# An antibody Fv against a putative mannose-6-phosphate isomerase

A tyrosine on a β-strand, two residues before a proline, marks the site studied here, with charged and polar side chains on the strands and loops around it. The target is a putative mannose-6-phosphate isomerase from metagenomes, or possibly one domain of it. All structures were computed, and each effect came from comparing predicted interfaces rather than from measurement.

Target: MEKIERRWGYEEILVNNEEYCCKILRIEKGKGCSYHYHPVKKETWIPWGGSIRVNIKGSEFILTEPYTLNPSTPHTFYGLTEGAILEISTHHDDNDLVRLKEDVYE

Starting Fv: VH: QVQLKQSDAELVKPGASVKISCKASGYTSNGFNMHWVKQKPEQGLDWIGYIISSYGYVKYNEKFKDKVTLTADKSSSTASMHLNSLTSEDSAVYFCKRDDEDGEYWGQGTTLTVSS VL: DILMTQSHKFMSTSVGDRVSITCKASQDIGDYLAWYQQKPGRSPKVLIYSASTRNTGVPDRFTGSGSGTDFTLTISNVQSEDLTDYFCQQVLDGLPTFGVGTKLELK

This is the structural model for those sequences.
Amino acid sequence: MEKIERRWGYEEILVNNEEYCCKILRIEKGKGCSYHYHPVKKETWIPWGGSIRVNIKGSEFILTEPYTLNPSTPHTFYGLTEGAILEISTHHDDNDLVRLKEDVYE
Amino acid sequence: QVQLKQSDAELVKPGASVKISCKASGYTSNGFNMHWVKQKPEQGLDWIGYIISSYGYVKYNEKFKDKVTLTADKSSSTASMHLNSLTSEDSAVYFCKRDDEDGEYWGQGTTLTVSS
Amino acid sequence: DILMTQSHKFMSTSVGDRVSITCKASQDIGDYLAWYQQKPGRSPKVLIYSASTRNTGVPDRFTGSGSGTDFTLTISNVQSEDLTDYFCQQVLDGLPTFGVGTKLELK
Repeated sequence: MEKIERRWGYEEILVNNEEYCCKILRIEKGKGCSYHYHPVKKETWIPWGGSIRVNIKGSEFILTEPYTLNPSTPHTFYGLTEGAILEISTHHDDNDLVRLKEDVYE
Repeated sequence: QVQLKQSDAELVKPGASVKISCKASGYTSNGFNMHWVKQKPEQGLDWIGYIISSYGYVKYNEKFKDKVTLTADKSSSTASMHLNSLTSEDSAVYFCKRDDEDGEYWGQGTTLTVSS
Repeated sequence: DILMTQSHKFMSTSVGDRVSITCKASQDIGDYLAWYQQKPGRSPKVLIYSASTRNTGVPDRFTGSGSGTDFTLTISNVQSEDLTDYFCQQVLDGLPTFGVGTKLELK
């Protein structure tokens, strides 16, 4: 299992092949990722512990059930508590990313 | 330290084509997610589009889709913007821009002057 | 497209003054707004993101405020180096748009 450190916590990559990807996003309290979108990747966020606030193209809510992000949909998450998101997606490529807003949380 | 270096200013005739390049250096991640922005002398900024080099994926602002072609060369870490059928309305400063986790980086700008 | 309107293209001020530059969005953009400063011959630099958060190294005299549709950049104790151009930008959707800018000039 590959682990990738982020400013907001870390990612645990369970699988990432040419067709699909599964990650666990481990999120620190008071931290969040950039507001961004993926031109190609389609992903589903499944709540995986704690209380995580999400913003999907300006709509803000607490992630309490699976939510599917179609390609090119801007999104971000924020840890109201320490918590996690299980991310199931098509193939992940780090270059498949358009940032709209920097990470703003510490 | 990430830097974006753009090609030199261009003076071109109407009807010609031009290529403006943007080379990344000091780069710590492997991505080529490059945005392009147009700035006319008296007015604000227009977002032109972006390119993702790994896929060759390009997104254009609708108003530029017939004017601009974006390309990238992964081996040289260089993104390029080709502008065709130049008119005086294309005279502007063009910026390349890149965002990553460490911040926002801009090229120095390339002045394009279209004059007969 | 989300239209960003800066009602004053030019504003006159003096060193030491307090000045406020306004920006209005054509729809509710929450706090997804940035302020940029641009000096002549230079590329834009982000001053404020998320409507009110100063970027690293930006002096305390720059303050961003507002949310929704109405936003303000306030410069207290204006310095001579502040007499330049300021743009707002929305980043709510995947097509960022800019205000036309406000030029701050010596009175």

Numbering is sequential along each chain and follows no antibody scheme. Binder residues are marked VH or VL, and all others belong to the target. Each variant was made from, and compared with, the best design so far, called the parent.

## The target's strands and the N95 loop

The first variant was VH Y50F + VH D99T + VL Y32D. VH Y50 had hydrogen-bonded to Y37 and lain against Y37, P39 and V98, while VH D99 grazed R99. VL Y32 had rested on Y35, N55 and K101, with a hydrogen bond to N55. The variant was flagged for lower predicted affinity. It could not be placed reliably, but losing a hydroxyl in VH and a ring in VL may have weakened both tyrosine patches.

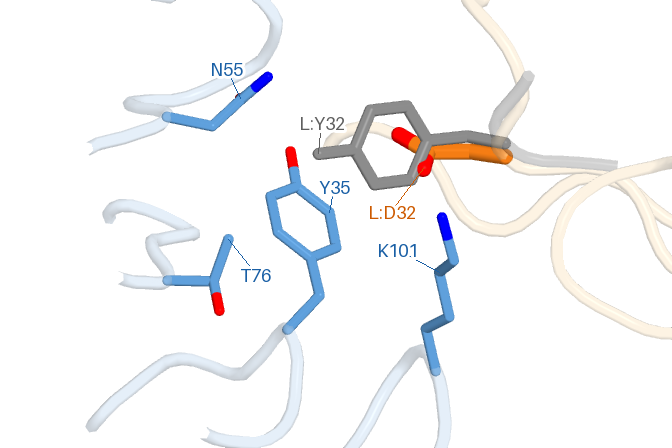
VL Y32D laid onto the parent's pose near target Y35, N55 and K101, with the old side chain gray, the new one orange and target residues blue. Throughout, dashed lines are the polar contacts of just the one model drawn; some don't hold up in repeat predictions, and the text doesn't count them.

VH G31D + VL G94E replaced two glycines. The first had made a backbone hydrogen bond to N95, and the second had brushed Y37, P74 and L100. The pair appeared to raise predicted affinity and was carried forward. VH D31 hydrogen-bonded to N95 and lay against it, while VL E94 rested on Y37 and formed a salt bridge with K57. Both side chains probably reached partners that glycine could not fully engage.

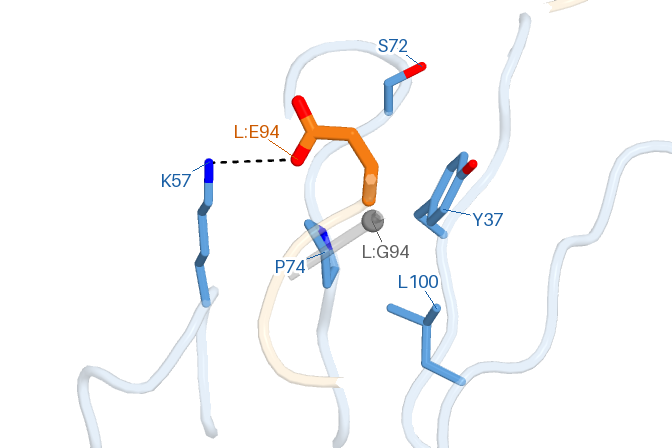
VL G94E with target Y37, K57 and P74.

In VH M34I + VL D31Y + VL N55H, only VL D31 had a steady target contact, a salt bridge with K101. These mutations were predicted to hurt binding severely. No dependable pose emerged. Loss of the charge pair is a plausible cause, although VH M34I could have disturbed the antibody's own core.

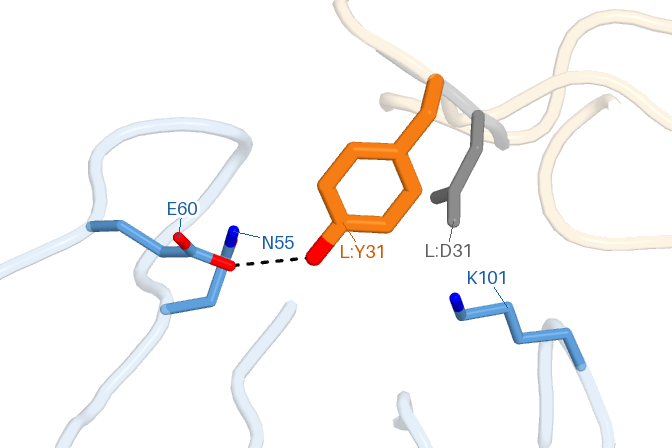
VL D31Y with target N55, E60 and K101.

VL Y32E + VL Y49T altered the tyrosine on Y35, N55 and K101 and a framework tyrosine that lay against E102. Modelled binding was far worse than the parent's. The arrangement of the complex was uncertain, but neither replacement offers the broad, flat surface of a ring.

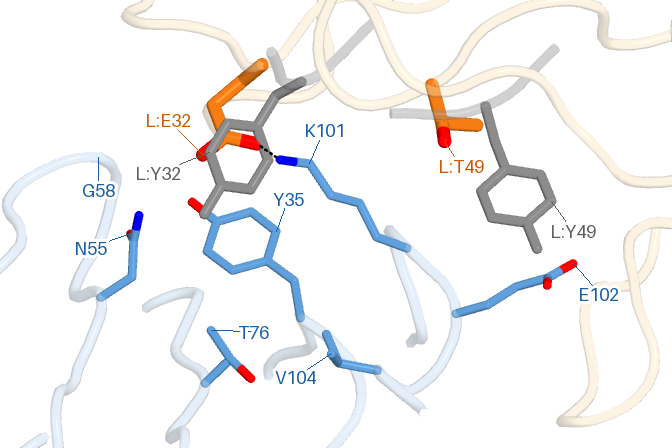
VL Y32E + VL Y49T with target Y35, N55, K101 and E102.

VH S54I + VL D31Q changed a serine that skimmed D93 and N95, together with the aspartate paired with K101. Predicted affinity registered a large drop, and the pose was unresolved. Glutamine can hydrogen-bond to lysine but lacks the complementary charge, and isoleucine may have suited the polar loop poorly.

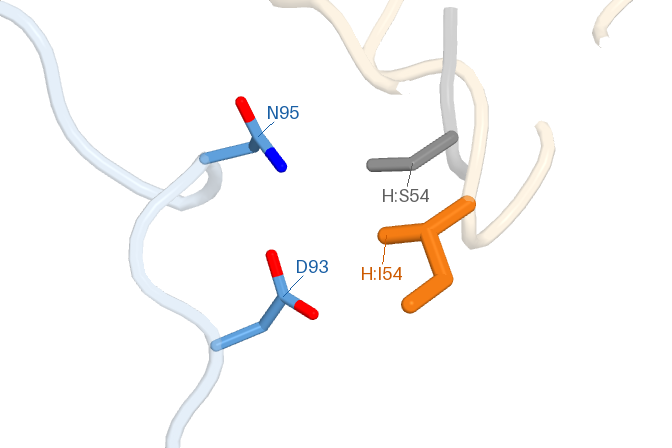
VH S54I with target D93 and N95.

## CDR-H2 and the surrounding contacts

Next came VH D31T + VH S54A + VH D100E. VH D31 had hydrogen-bonded to N95 and rested on it, VH S54 had skimmed D93 and N95, and VH D100 had made a backbone hydrogen bond to R99. The set seemed to leave predicted affinity where it was, and the parent was retained. VH T31 kept a hydrogen bond to N95 and VH A54 settled against that residue. VH E100 only grazed R99, and VH Y55 lost contact with V40. Small side chains appeared acceptable around N95, though gains and losses may have cancelled.

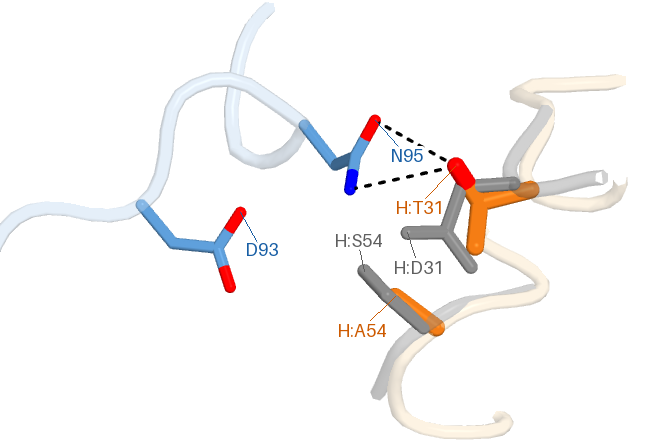
VH D31T + VH S54A with target D93 and N95.

In VH Y55L + VH G56D + VL L95H, the tyrosine had lain against V40, D93 and D96, and the other two residues had no steady target contact. The combination was predicted to help binding and became the parent. VH L55 touched the same residues as the tyrosine, while VH D56 and VL H95 stayed clear of the target. A ring was apparently unnecessary at VH 55, but the contacts did not explain the gain.

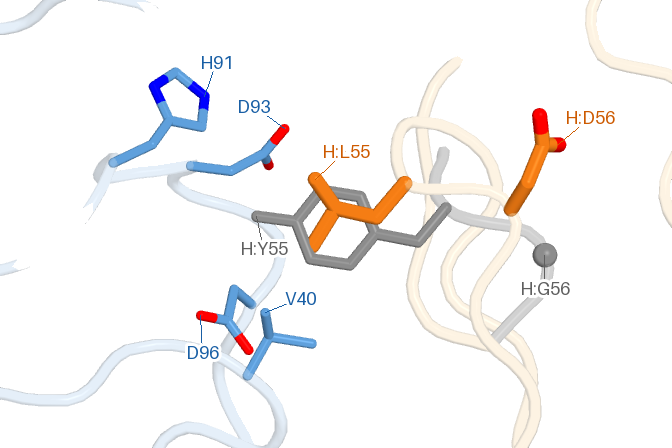
VH Y55L + VH G56D with target V40, D93 and D96.

VH L55T + VL Y32K replaced that leucine and the tyrosine on Y35, N55 and K101. Computed binding was worse than the parent's. VH T55 merely brushed D93, and VL K32 kept only the Y35 contact, although VL Y49 now reached K101. Threonine was probably too short, and lysine brought a like charge near K101 while giving up the hydrogen bond to N55.

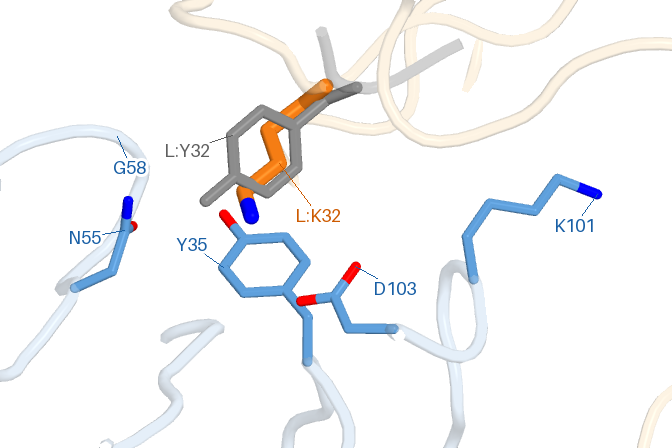
VL Y32K with target Y35, N55 and K101.

VH I52L + VL N55H changed an isoleucine lying against P39 and N95 and an asparagine with no steady target contact. The prediction flagged higher affinity, and both mutations were adopted. VH L52 touched only P39, and VL H55 made no steady contact. VH D31 gained close contact with N95, while VH N33 lost its hydrogen bond to the L97 backbone. These shifts did not clearly account for the improvement. They did suggest that VL N55H alone had not caused the earlier loss with VH M34I + VL D31Y.

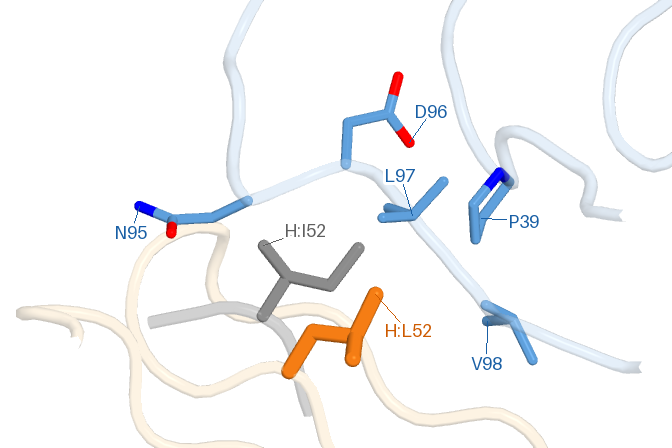
VH I52L with target P39, N95 and L97.

VH Y50F + VH Y57H + VL Y32E altered three tyrosines. VH Y50 had engaged Y37, P39 and V98, VH Y57 had covered P39 and V40, and VL Y32 had engaged Y35, N55 and K101. The changes appeared to leave predicted affinity far lower, with no trustworthy pose. Lost hydrogen bonds and reduced aromatic surface were likely contributors, but their shares could not be separated.

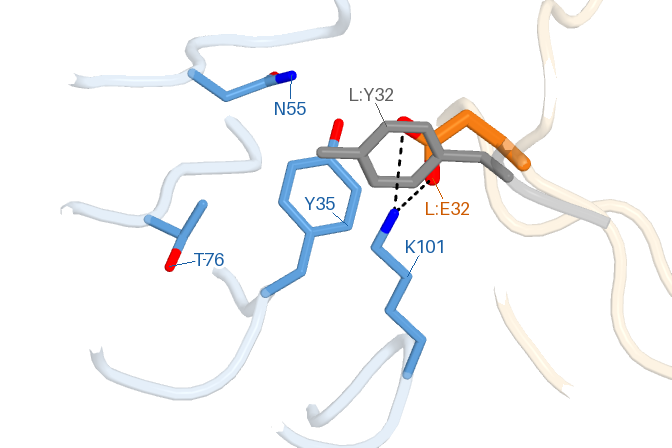
VL Y32E with target Y35, N55 and K101.

In VH N33Q + VH L52I + VL T53N, the leucine had rested on P39, and the other two residues lacked steady target contacts. Modelling indicated a benefit to binding, and the variant became the parent. VH Q33 restored the hydrogen bond to the L97 backbone, plausibly through its longer reach. VH I52, the starting residue again, lay against N95, and VL N53 made no steady contact. Since opposite swaps at VH 52 each accompanied a gain, neither residue was clearly preferred.

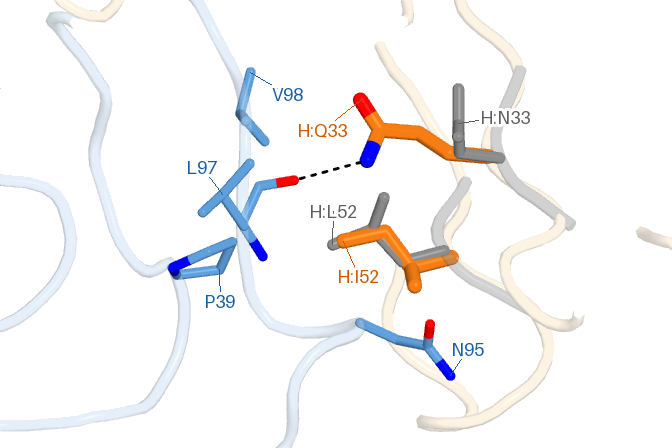
VH L52I + VH N33Q with target P39, N95 and L97.

## CDR-L3 and the heavy-chain loops

VH S54Y + VL L92W enlarged a serine hydrogen-bonded to N95 and a leucine that touched K57 and made a backbone hydrogen bond to Y35. Predicted binding fell far below the parent's. VH Y54 lay against D93 and N95 without the hydrogen bond, and VH D31 lost its hold on N95. VL W92 kept the old contacts and added G58, and VH Q33 reached V98. The added bulk may have disrupted the fit around N95, consistent with the results for isoleucine and alanine at VH 54.

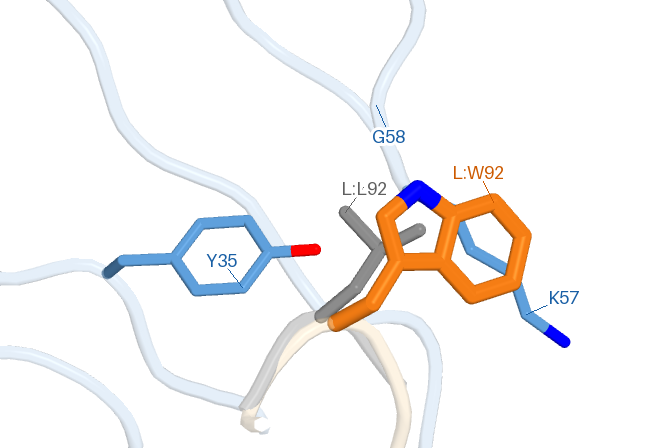
VL L92W with target Y35, K57 and G58.

VH N30E + VH L55T replaced an asparagine that grazed N95 and the leucine resting on D93 and D96. The variant was flagged for a large fall in predicted affinity. VH E30 made no steady contact, and VH T55 again only brushed D93. New contacts from VH D31 to N95, VH Q33 to V98 and VH I52 to P39 did not compensate. Threonine's short reach was again suspect, though another acid near this aspartate-rich loop may also have been unfavorable.

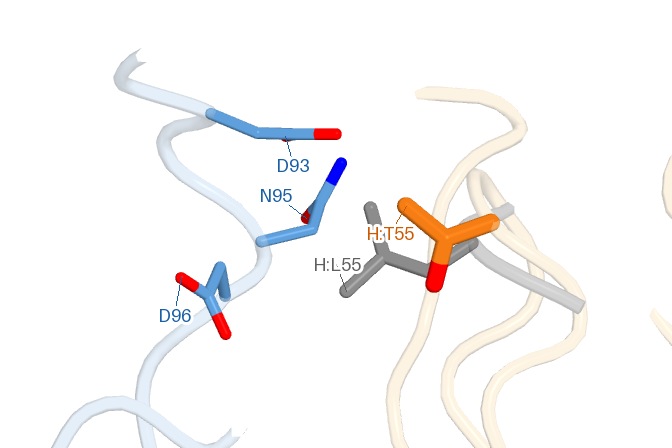
VH L55T with target D93, N95 and D96.

VH Y57S + VL E94K removed the ring over P39 and V40 and the glutamate that lay on Y37 and paired with K57. The pair seemed to leave predicted affinity much lower, and the complex could not be modelled with confidence. Serine probably left the hydrophobic patch uncovered, while lysine would turn attraction to K57 into repulsion.

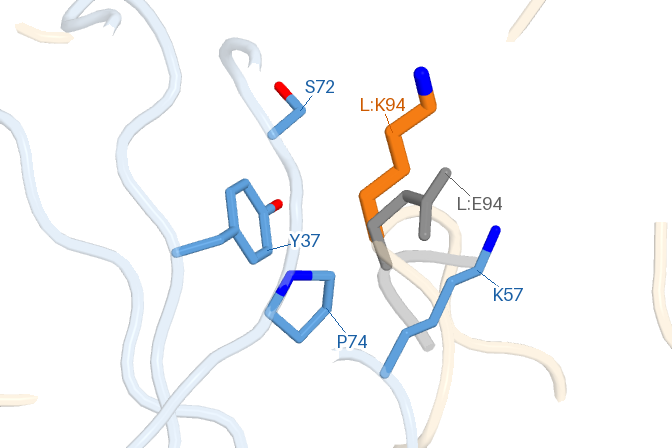
VL E94K with target Y37, K57 and P74.

VH Y50I + VH E101W changed the tyrosine on Y37, P39 and V98 and a glutamate that lay along R99 in a salt bridge. The mutations were predicted to hurt binding. VH I50 kept only V98, VH W101 skimmed R99 and E102, and VH Y57 lost V40. Hydrophobic surface apparently could not replace the hydrogen bond to Y37 and the charge pair with R99.

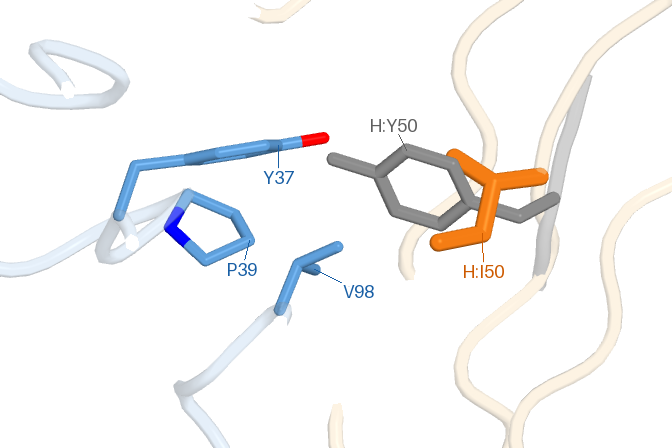
VH Y50I with target Y37, P39 and V98.

## The interface as a whole

The best design was the one produced by VH N33Q + VH L52I + VL T53N. Relative to the start, it carried VH G31D + N33Q + Y55L + G56D and VL T53N + N55H + G94E + L95H. Its interface was modelled with confidence, and its predicted binding was far better than that of the starting Fv.

Final Fv: VH: QVQLKQSDAELVKPGASVKISCKASGYTSNDFQMHWVKQKPEQGLDWIGYIISSLDYVKYNEKFKDKVTLTADKSSSTASMHLNSLTSEDSAVYFCKRDDEDGEYWGQGTTLTVSS VL: DILMTQSHKFMSTSVGDRVSITCKASQDIGDYLAWYQQKPGRSPKVLIYSASNRHTGVPDRFTGSGSGTDFTLTISNVQSEDLTDYFCQQVLDEHPTFGVGTKLELK

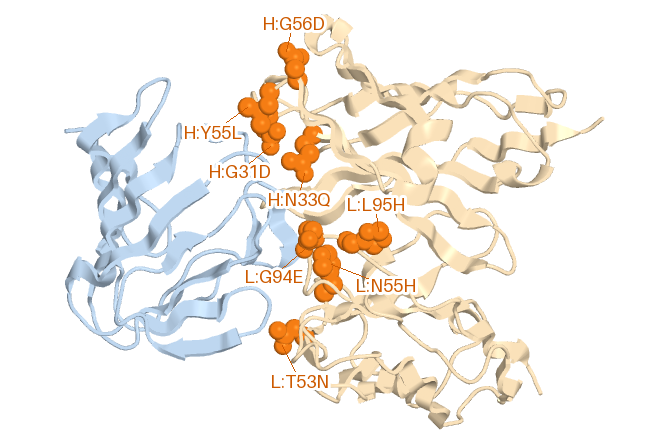
The final complex, with the target pale blue, the binder pale orange and side chains that differ from the start as orange spheres.

No mutation was tested alone, so the preferences at individual positions are inferences. The predictions favored acids facing the target's basic residues: VL D31 for K101, VL E94 for K57 and VH E101 for R99. They also favored tyrosines at VH 50 against Y37, P39 and V98, at VH 57 over P39 and V40, and at VL 32 against Y35, N55 and K101. VL Y49 on E102 and VL L92 beside Y35 and K57 had less support. Along the target's D93–L97 loop, they favored a small polar residue at VH 31, a glutamine at VH 33 reaching the backbone, isoleucine or leucine at VH 52, a small residue at VH 54 and leucine at VH 55.

The predictions argued against neutralizing or reversing the three acids, replacing the contact tyrosines (especially with a charged residue at VL 32), adding bulk at VH 54 and shortening VH 55 to threonine.